Student: What is the target?

Tutor: A SnoaL-like domain-containing protein from Rhodoplanes, possibly just one domain of it. The site spans a helix and neighbouring strands.

Student: The target sequence is: MVAEPNGGGGRDRGALLQVLTALEVDYWHEVDLHHGREGHGFYVPDGLFVIGDTRMEGRDAVRGFYAWREARGARTARHVVTNFRIDRAGEDEATLRCILLLYAADGEPVLPSLPAIMIADVTSDCVRQDGRWLYRSHVLTPVFMGGVAPTIPPAAEP

The starting minibinder is: SKLGIKTPELLFGFFLAANAFLKDGEKFGLSPEEIEELRKMLPDEKKKFFEENPEYQEKYEKHKSQ

Structure prediction before any mutation:
């Protein structure tokens, strides 16, 4: 008699968490270290990127968003993501949640320490297409806003 | 273009995203002065782009009406 142990349930959820965490981490790596030039490829073609009430709909909009950020000049950003949770999981759909801390300033490293310009709750609605997980929607909901924009000209006072 | 973006594909994408910068540009690190500068130049830059690249006009109108 052969028993087939069914030990995959917890490991399947853990493996899914690792894959979805990698998606999120790889996305912000692309944004932070490669100017987001390939960031649009992390989305389905009609995928949605949202920050607060502002929506960028479709790969072309995401691509253009990052192209203009790069064209503005040297900017250093670090999107630190943590506290990952799977909120919902199906066979080809899942929702990943995390916390995002954004540090950014004009110029090239090494730069002075500045406060985070945003701390946000992130909701990543992901779909699996052709063996690959992509964002269907990627929503940043600001919880804390702060920091001083480094491109504000210093006050020139006589 | 005055926007510093070199290809029509990237410019088209930027015009799709431009309202985000005008509406919430401070969340993306823009100063009020930069947002106002973009607001002033954007209509002319859009007009010039679609005159030079008419193949994008239908795609833009379809996206804008959603």
């Amino acid at each position: 008699m052969v028993a087939e142990p069914n030990g995959g349930g917890g490991r399947d959820r853990g493996a899914l968490l690792q894959v979805l965490t990698a998606l999120e981490v790889d996305y912000w790596h692309e944004v932070d270290l490669h100017h987001g030039r390939e960031g649009h490829g992390f989305y389905v073609p009609d995928g949605l990127f949202v920050i607060g009430d502002t929506r960028m709909e479709g790969r072309d909009a995401v691509r253009g968003f990052y192209a203009w950020r790069e064209a503005r000049g040297a900017r250093t950003a670090r999107h630190v993501v943590t506290n990952f949770r799977i909120d919902r999981a199906g066979e080809d759909e899942a929702t990943l949640r995390c916390i995002l801390l954004l540090y950014a300033a004009d110029g090239e490293p090494v730069l002075p320490s500045l406060p985070a310009i945003m701390i946000a709750d992130v909701t990543s609605d992901c779909v699996r297409q052709d063996g690959r997980w992509l964002y269907r929607s990627h929503v940043l909901t600001p919880v804390f806003m702060g920091g001083v924009a480094p491109t504000i000209p210093p006050a020139a006072e006589p | 273009s005055k926007l510093g973006i070199k290809t029509p594909e990237l410019l088209f994408g930027f015009f799709l995203a431009a309202n985000a910068f005008l509406k919430d540009g401070e969340k993306f690190g823009l100063s009020p002065e930069e947002i106002e500068e973009l607001r002033k130049m954007l209509p002319d830059e859009k007009k010039k782009f679609f005159e030079e690249n008419p193949e994008y006009q239908e795609k833009y109108e379809k996206h804008k009406s959603q």

What do our comparisons rest on?

Tutor: Every structure and every effect on binding is computed, not measured. Each round is compared with the working design, the best so far.

Student: We begin with p.Phe14Ile. In the binder's first helix, Phe14 lies against target Gly64 and Trp68.

Tutor: The predicted effect is strongly negative, and no reliable pose emerges. Glycine leaves a flat patch on the target helix, which a ring probably covers better than a branched side chain.

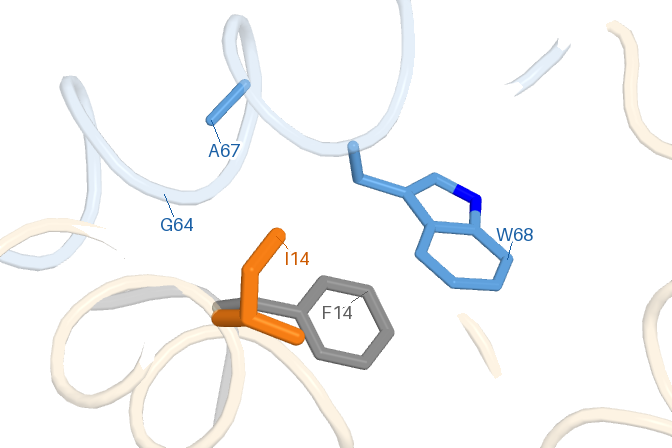
p.Phe14Ile near target Gly64, Ala67 and Trp68, with the old side chain gray, the new one orange and target residues blue. Only one of the repeated predictions is pictured each time, with dashes for its possible hydrogen bonds; the discussion ignores those that don't recur across predictions.

Student: What about p.Glu9Asp, p.Leu16Trp and p.Glu34His together? Glu9 grazes target Arg63, Leu16 contacts target Asp60 and Ala61, and second-helix Glu34 pairs with target Arg72.

Tutor: This is a much poorer predicted binder, with no dependable placement. Crowding or a lost salt bridge could contribute, but the substitutions cannot be separated.

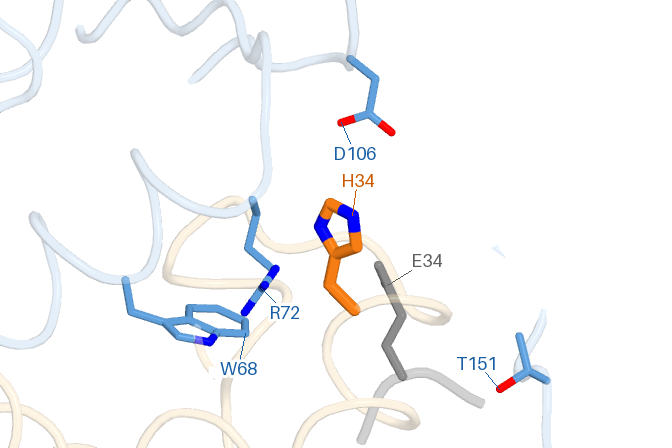
p.Glu34His with target Trp68 and Arg72.

Student: And p.Leu3Arg? This loop leucine rests on target Trp68.

Tutor: It is predicted to impair binding severely. The pose is uncertain; a charged group may be a poor substitute for that nonpolar contact.

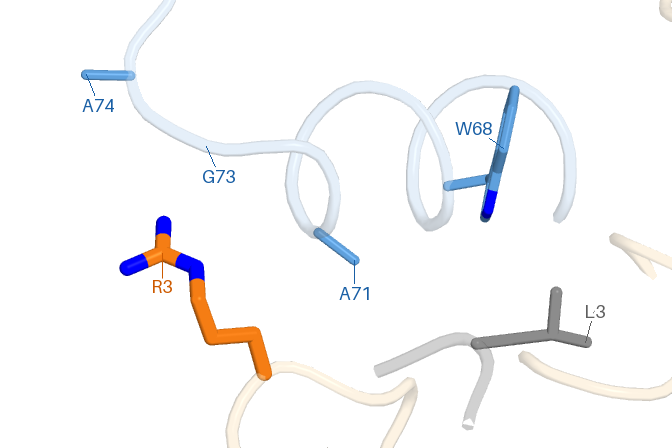
p.Leu3Arg, laid onto the earlier pose, with target Trp68 and Ala71.

Student: Next is p.Asp24Glu. First-helix Asp24 hydrogen-bonds to target Thr54.

Tutor: It is predicted to be deleterious, and the placement becomes unclear. Extra reach might put the negative charge somewhere unfavorable, perhaps near target Asp53.

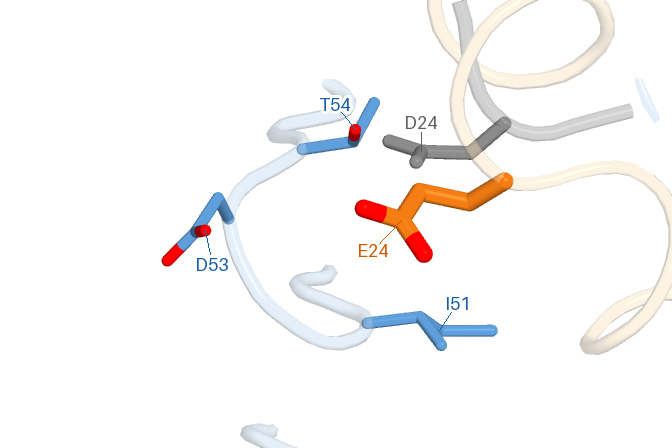
p.Asp24Glu with target Ile51, Asp53 and Thr54.

Student: How does p.Phe14His fare, replacing the ring over target Gly64 and Trp68?

Tutor: The predicted effect is negative, without a trustworthy pose. Histidine is flat, but probably too small and polar here.

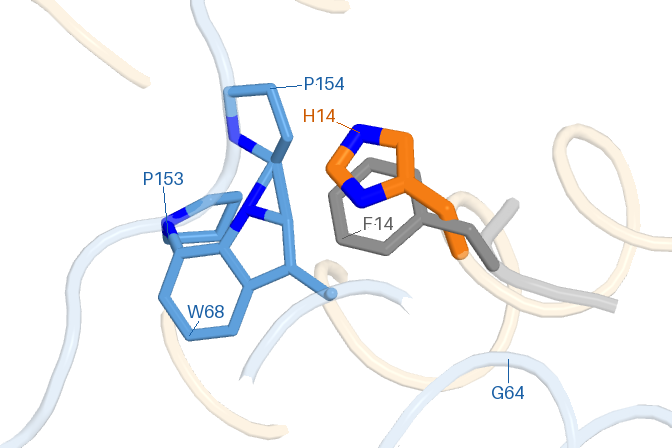
p.Phe14His with target Gly64 and Trp68.

Student: Then p.Phe21Ile. First-helix Phe21 sits against target Phe65 and Trp68.

Tutor: It is predicted to improve binding and enters the working design. Ile21 touches the same two residues, so the contacts leave the gain unexplained. A smaller hydrophobic group may fit more easily beside those rings.

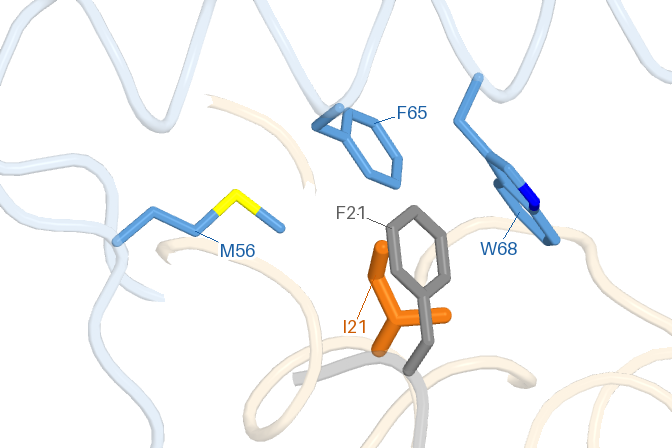
p.Phe21Ile with target Met56, Phe65 and Trp68.

Student: What of p.Ile5Leu? Loop residue Ile5 leans on target Trp68.

Tutor: It is predicted to be highly damaging, leaving no convincing pose. These side chains are isomers, so the position of the branch may matter.

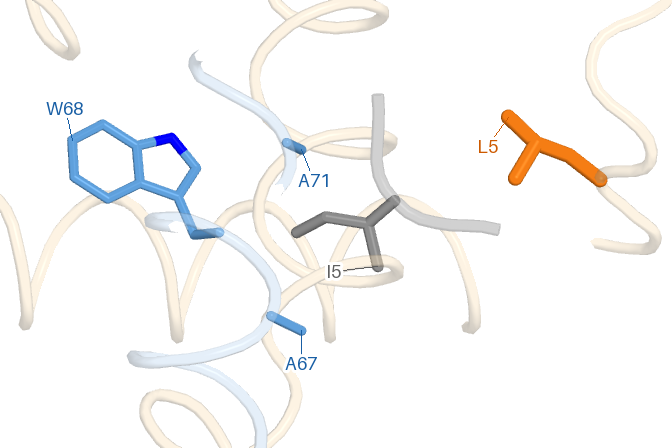
p.Ile5Leu, laid onto the earlier pose, with target Ala67, Trp68 and Ala71.

Student: Now p.Phe14Tyr, where phenylalanine covers target Gly64 and Trp68.

Tutor: It is predicted to be neutral and is not adopted. Tyr14 keeps Trp68 but loses Gly64. Elsewhere, binder Ala20 and Lys27 gain hydrogen bonds to target Thr54 and Ile51, while some packing is lost. Retaining the six-membered ring probably explains the tolerance.

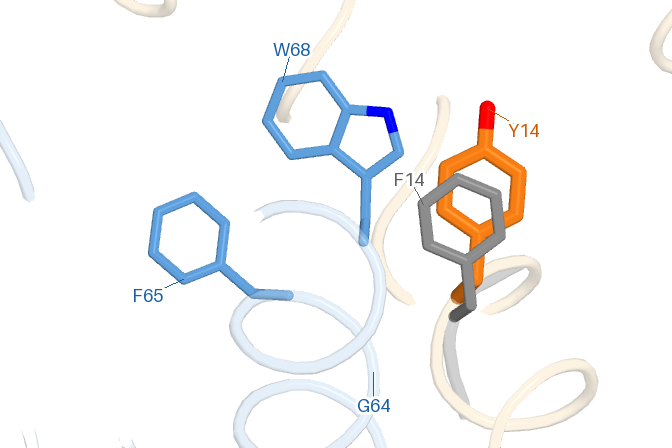
p.Phe14Tyr with target Gly64, Phe65 and Trp68.

Student: And p.Phe14Leu, at that same contact with target Gly64 and Trp68?

Tutor: The variant is a far poorer predicted binder and cannot be placed reliably. Being hydrophobic seems insufficient without a broad, flat face.

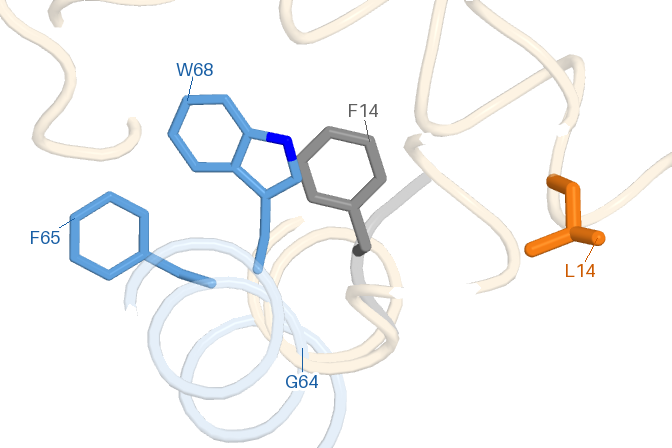
p.Phe14Leu, laid onto the earlier pose, with target Gly64, Phe65 and Trp68.

Student: Consider p.Glu37Arg. In the working design, second-helix Glu37 forms a salt bridge with target Arg72.

Tutor: The predicted effect is negative. Arg37 finds no lasting partner, although binder Phe28 gains a backbone hydrogen bond to target Arg75. Reversing the charge probably trades attraction for repulsion.

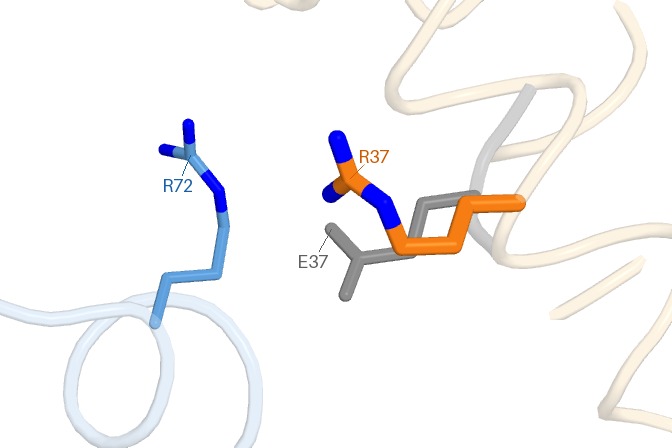
p.Glu37Arg with target Arg72.

Student: Next come p.Asp24Asn, p.Lys27Leu and p.Leu38Gln. Asp24 bonds to target Thr54, first-helix Lys27 lies along target Ile51, Pro142 and Met145, and second-helix Leu38 touches target Trp68.

Tutor: Together they are predicted to be advantageous, and all three are kept. Asn24 hydrogen-bonds to target Asp53 and Thr54, Leu27 nestles against target Met118 and Met145, and Gln38 hydrogen-bonds to target Trp68. Removing charges beside an aspartate and a greasy patch plausibly helps, but no substitution can be credited alone.

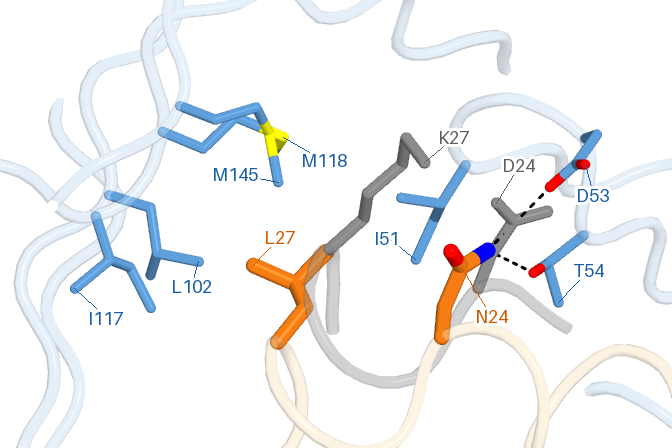
p.Lys27Leu and p.Asp24Asn with target Asp53, Thr54, Met118 and Met145.

Student: What about p.Leu22Tyr? First-helix Leu22 now contacts target Trp68.

Tutor: It is predicted to impair binding. Tyr22 only brushes the tryptophan, suggesting that the larger ring cannot settle where leucine does.

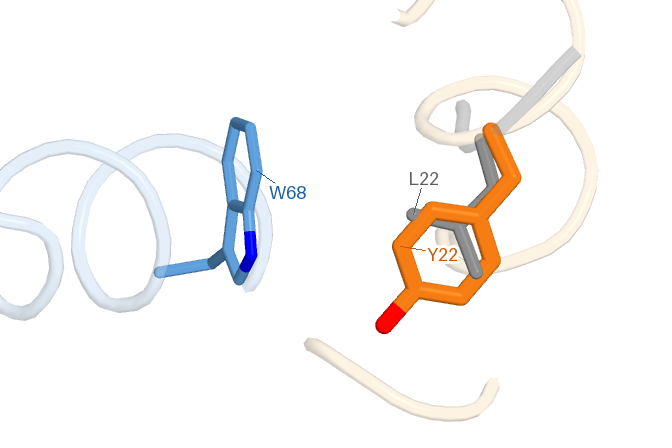
p.Leu22Tyr with target Trp68.

Student: Then p.Phe12Trp, p.Phe14Leu and p.Leu16Phe, all in the first helix. Phe12 grazes target Asp60, Phe14 covers target Gly64 and Trp68, and Leu16 meets target Asp60 and Ala61.

Tutor: The combination is predicted to be very damaging. Trp12 hydrogen-bonds to Asp60, Leu14 retains both partners, and Phe16 keeps only Ala61. Binder His63 loses its bond to the target Glu57 backbone. Leu14 is a suspect given its earlier result alone, though the others may contribute.

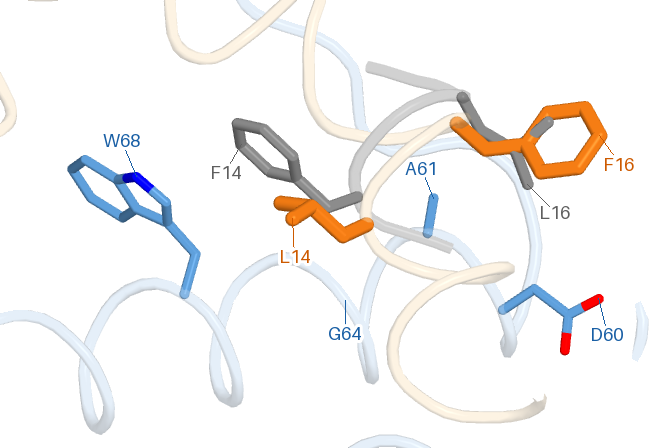
p.Phe14Leu and p.Leu16Phe with target Asp60, Ala61, Gly64 and Trp68.

Student: And p.Asn24Gln? Asn24 hydrogen-bonds to target Asp53 and Thr54.

Tutor: It is predicted to be tolerated, with no real gain, so Asn24 stays. Gln24 bonds to Thr54 and the backbone of target Ile51 and Asp53. Extra length seems acceptable when the group is uncharged.

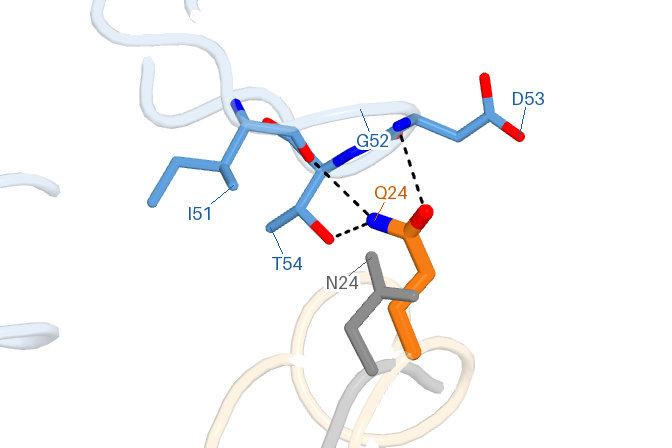
p.Asn24Gln with target Ile51, Gly52, Asp53 and Thr54.

Student: How about p.Glu9Phe, p.Ala20Ser and p.Glu34Gln? Glu9 now pairs with target Arg63 while lying near target Asp60. First-helix Ala20 touches and backbone-bonds to target Thr54, and Glu34 pairs with target Arg72.

Tutor: The predicted effect is heavily negative, with no credible pose. Two salt bridges are removed and a small nonpolar contact turns polar; any of these might matter.

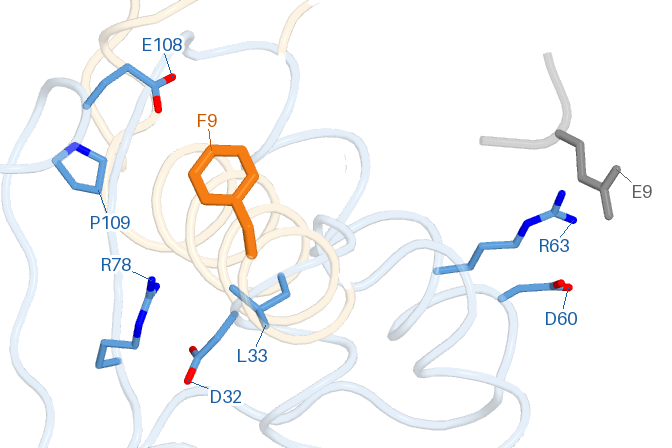
p.Glu9Phe, laid onto the earlier pose, with target Asp60 and Arg63.

Student: Now p.Phe12Asp. Phe12 makes only glancing contact with target Asp60.

Tutor: It is predicted to be strongly deleterious, and the pose is unresolved. So light a contact hardly explains that. Repulsion from Asp60 or a destabilized binder helix might.

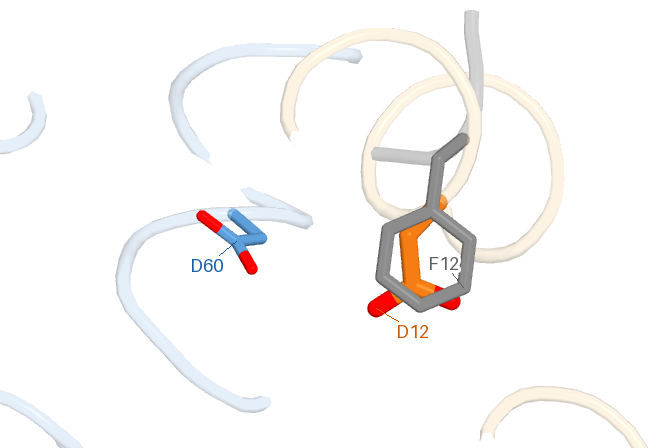
p.Phe12Asp with target Asp60.

Student: What does p.Phe14Tyr do in the current working design, where Phe14 still covers target Gly64 and Trp68?

Tutor: Here it is predicted to be beneficial, and it is kept. Tyr14 holds both contacts. Binder Phe28 gains a backbone hydrogen bond to target Arg72, while binder Glu34 loses its salt bridge there. The same substitution was neutral before, so its value apparently depends on the changes at binder positions 24, 27 and 38.

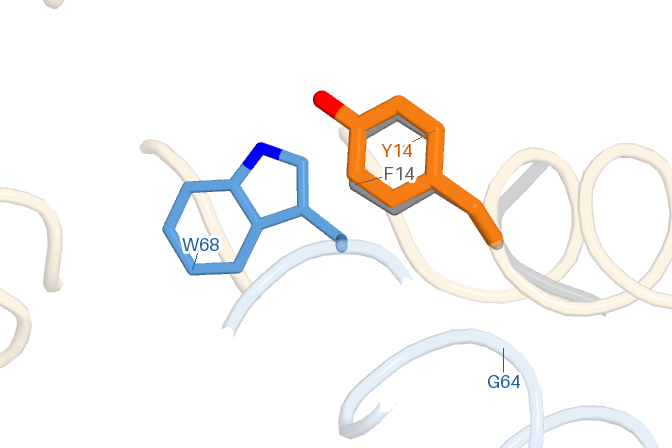
p.Phe14Tyr with target Gly64 and Trp68.

Student: Which design is best overall?

Tutor: The one carrying p.Phe14Tyr, p.Phe21Ile, p.Asp24Asn, p.Lys27Leu and p.Leu38Gln. It is a far better predicted binder than the start, with a confidently modelled interface.

Its sequence is: SKLGIKTPELLFGYFLAANAILKNGELFGLSPEEIEEQRKMLPDEKKKFFEENPEYQEKYEKHKSQ

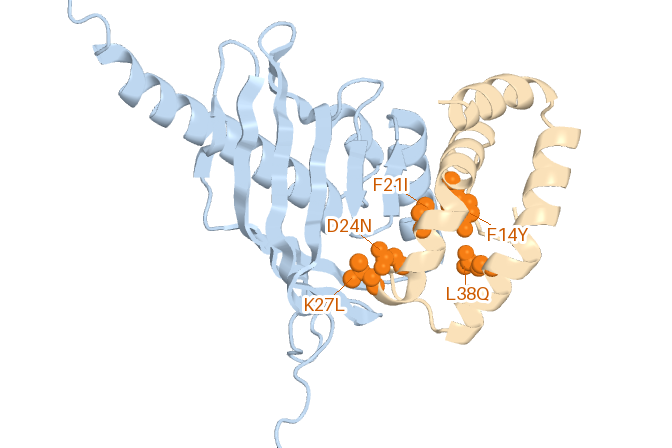
The final complex, with the target pale blue, the binder pale orange and side chains differing from the start as orange spheres.

Student: So what does this target want from a binder?

Tutor: The predictions favor surrounding target Trp68 with well-fitted, mostly hydrophobic side chains: isoleucine at binder positions 5 and 21, leucine at 3 and 22, and tyrosine or phenylalanine at 14, over target Gly64. Binder Phe28 and Leu30 also contact Trp68, though neither was varied.

Along the target strands, they favor a neutral amide at binder position 24 beside target Thr54 and leucine at 27 against the target methionines. These came as a set with binder Gln38, which hydrogen-bonds to target Trp68.

They disfavor isoleucine, leucine or histidine at binder position 14, leucine at 5, tyrosine at 22, arginine at 3 or 37, aspartate at 12 and glutamate at 24. Around target Trp68, shape appears to matter as much as hydrophobicity.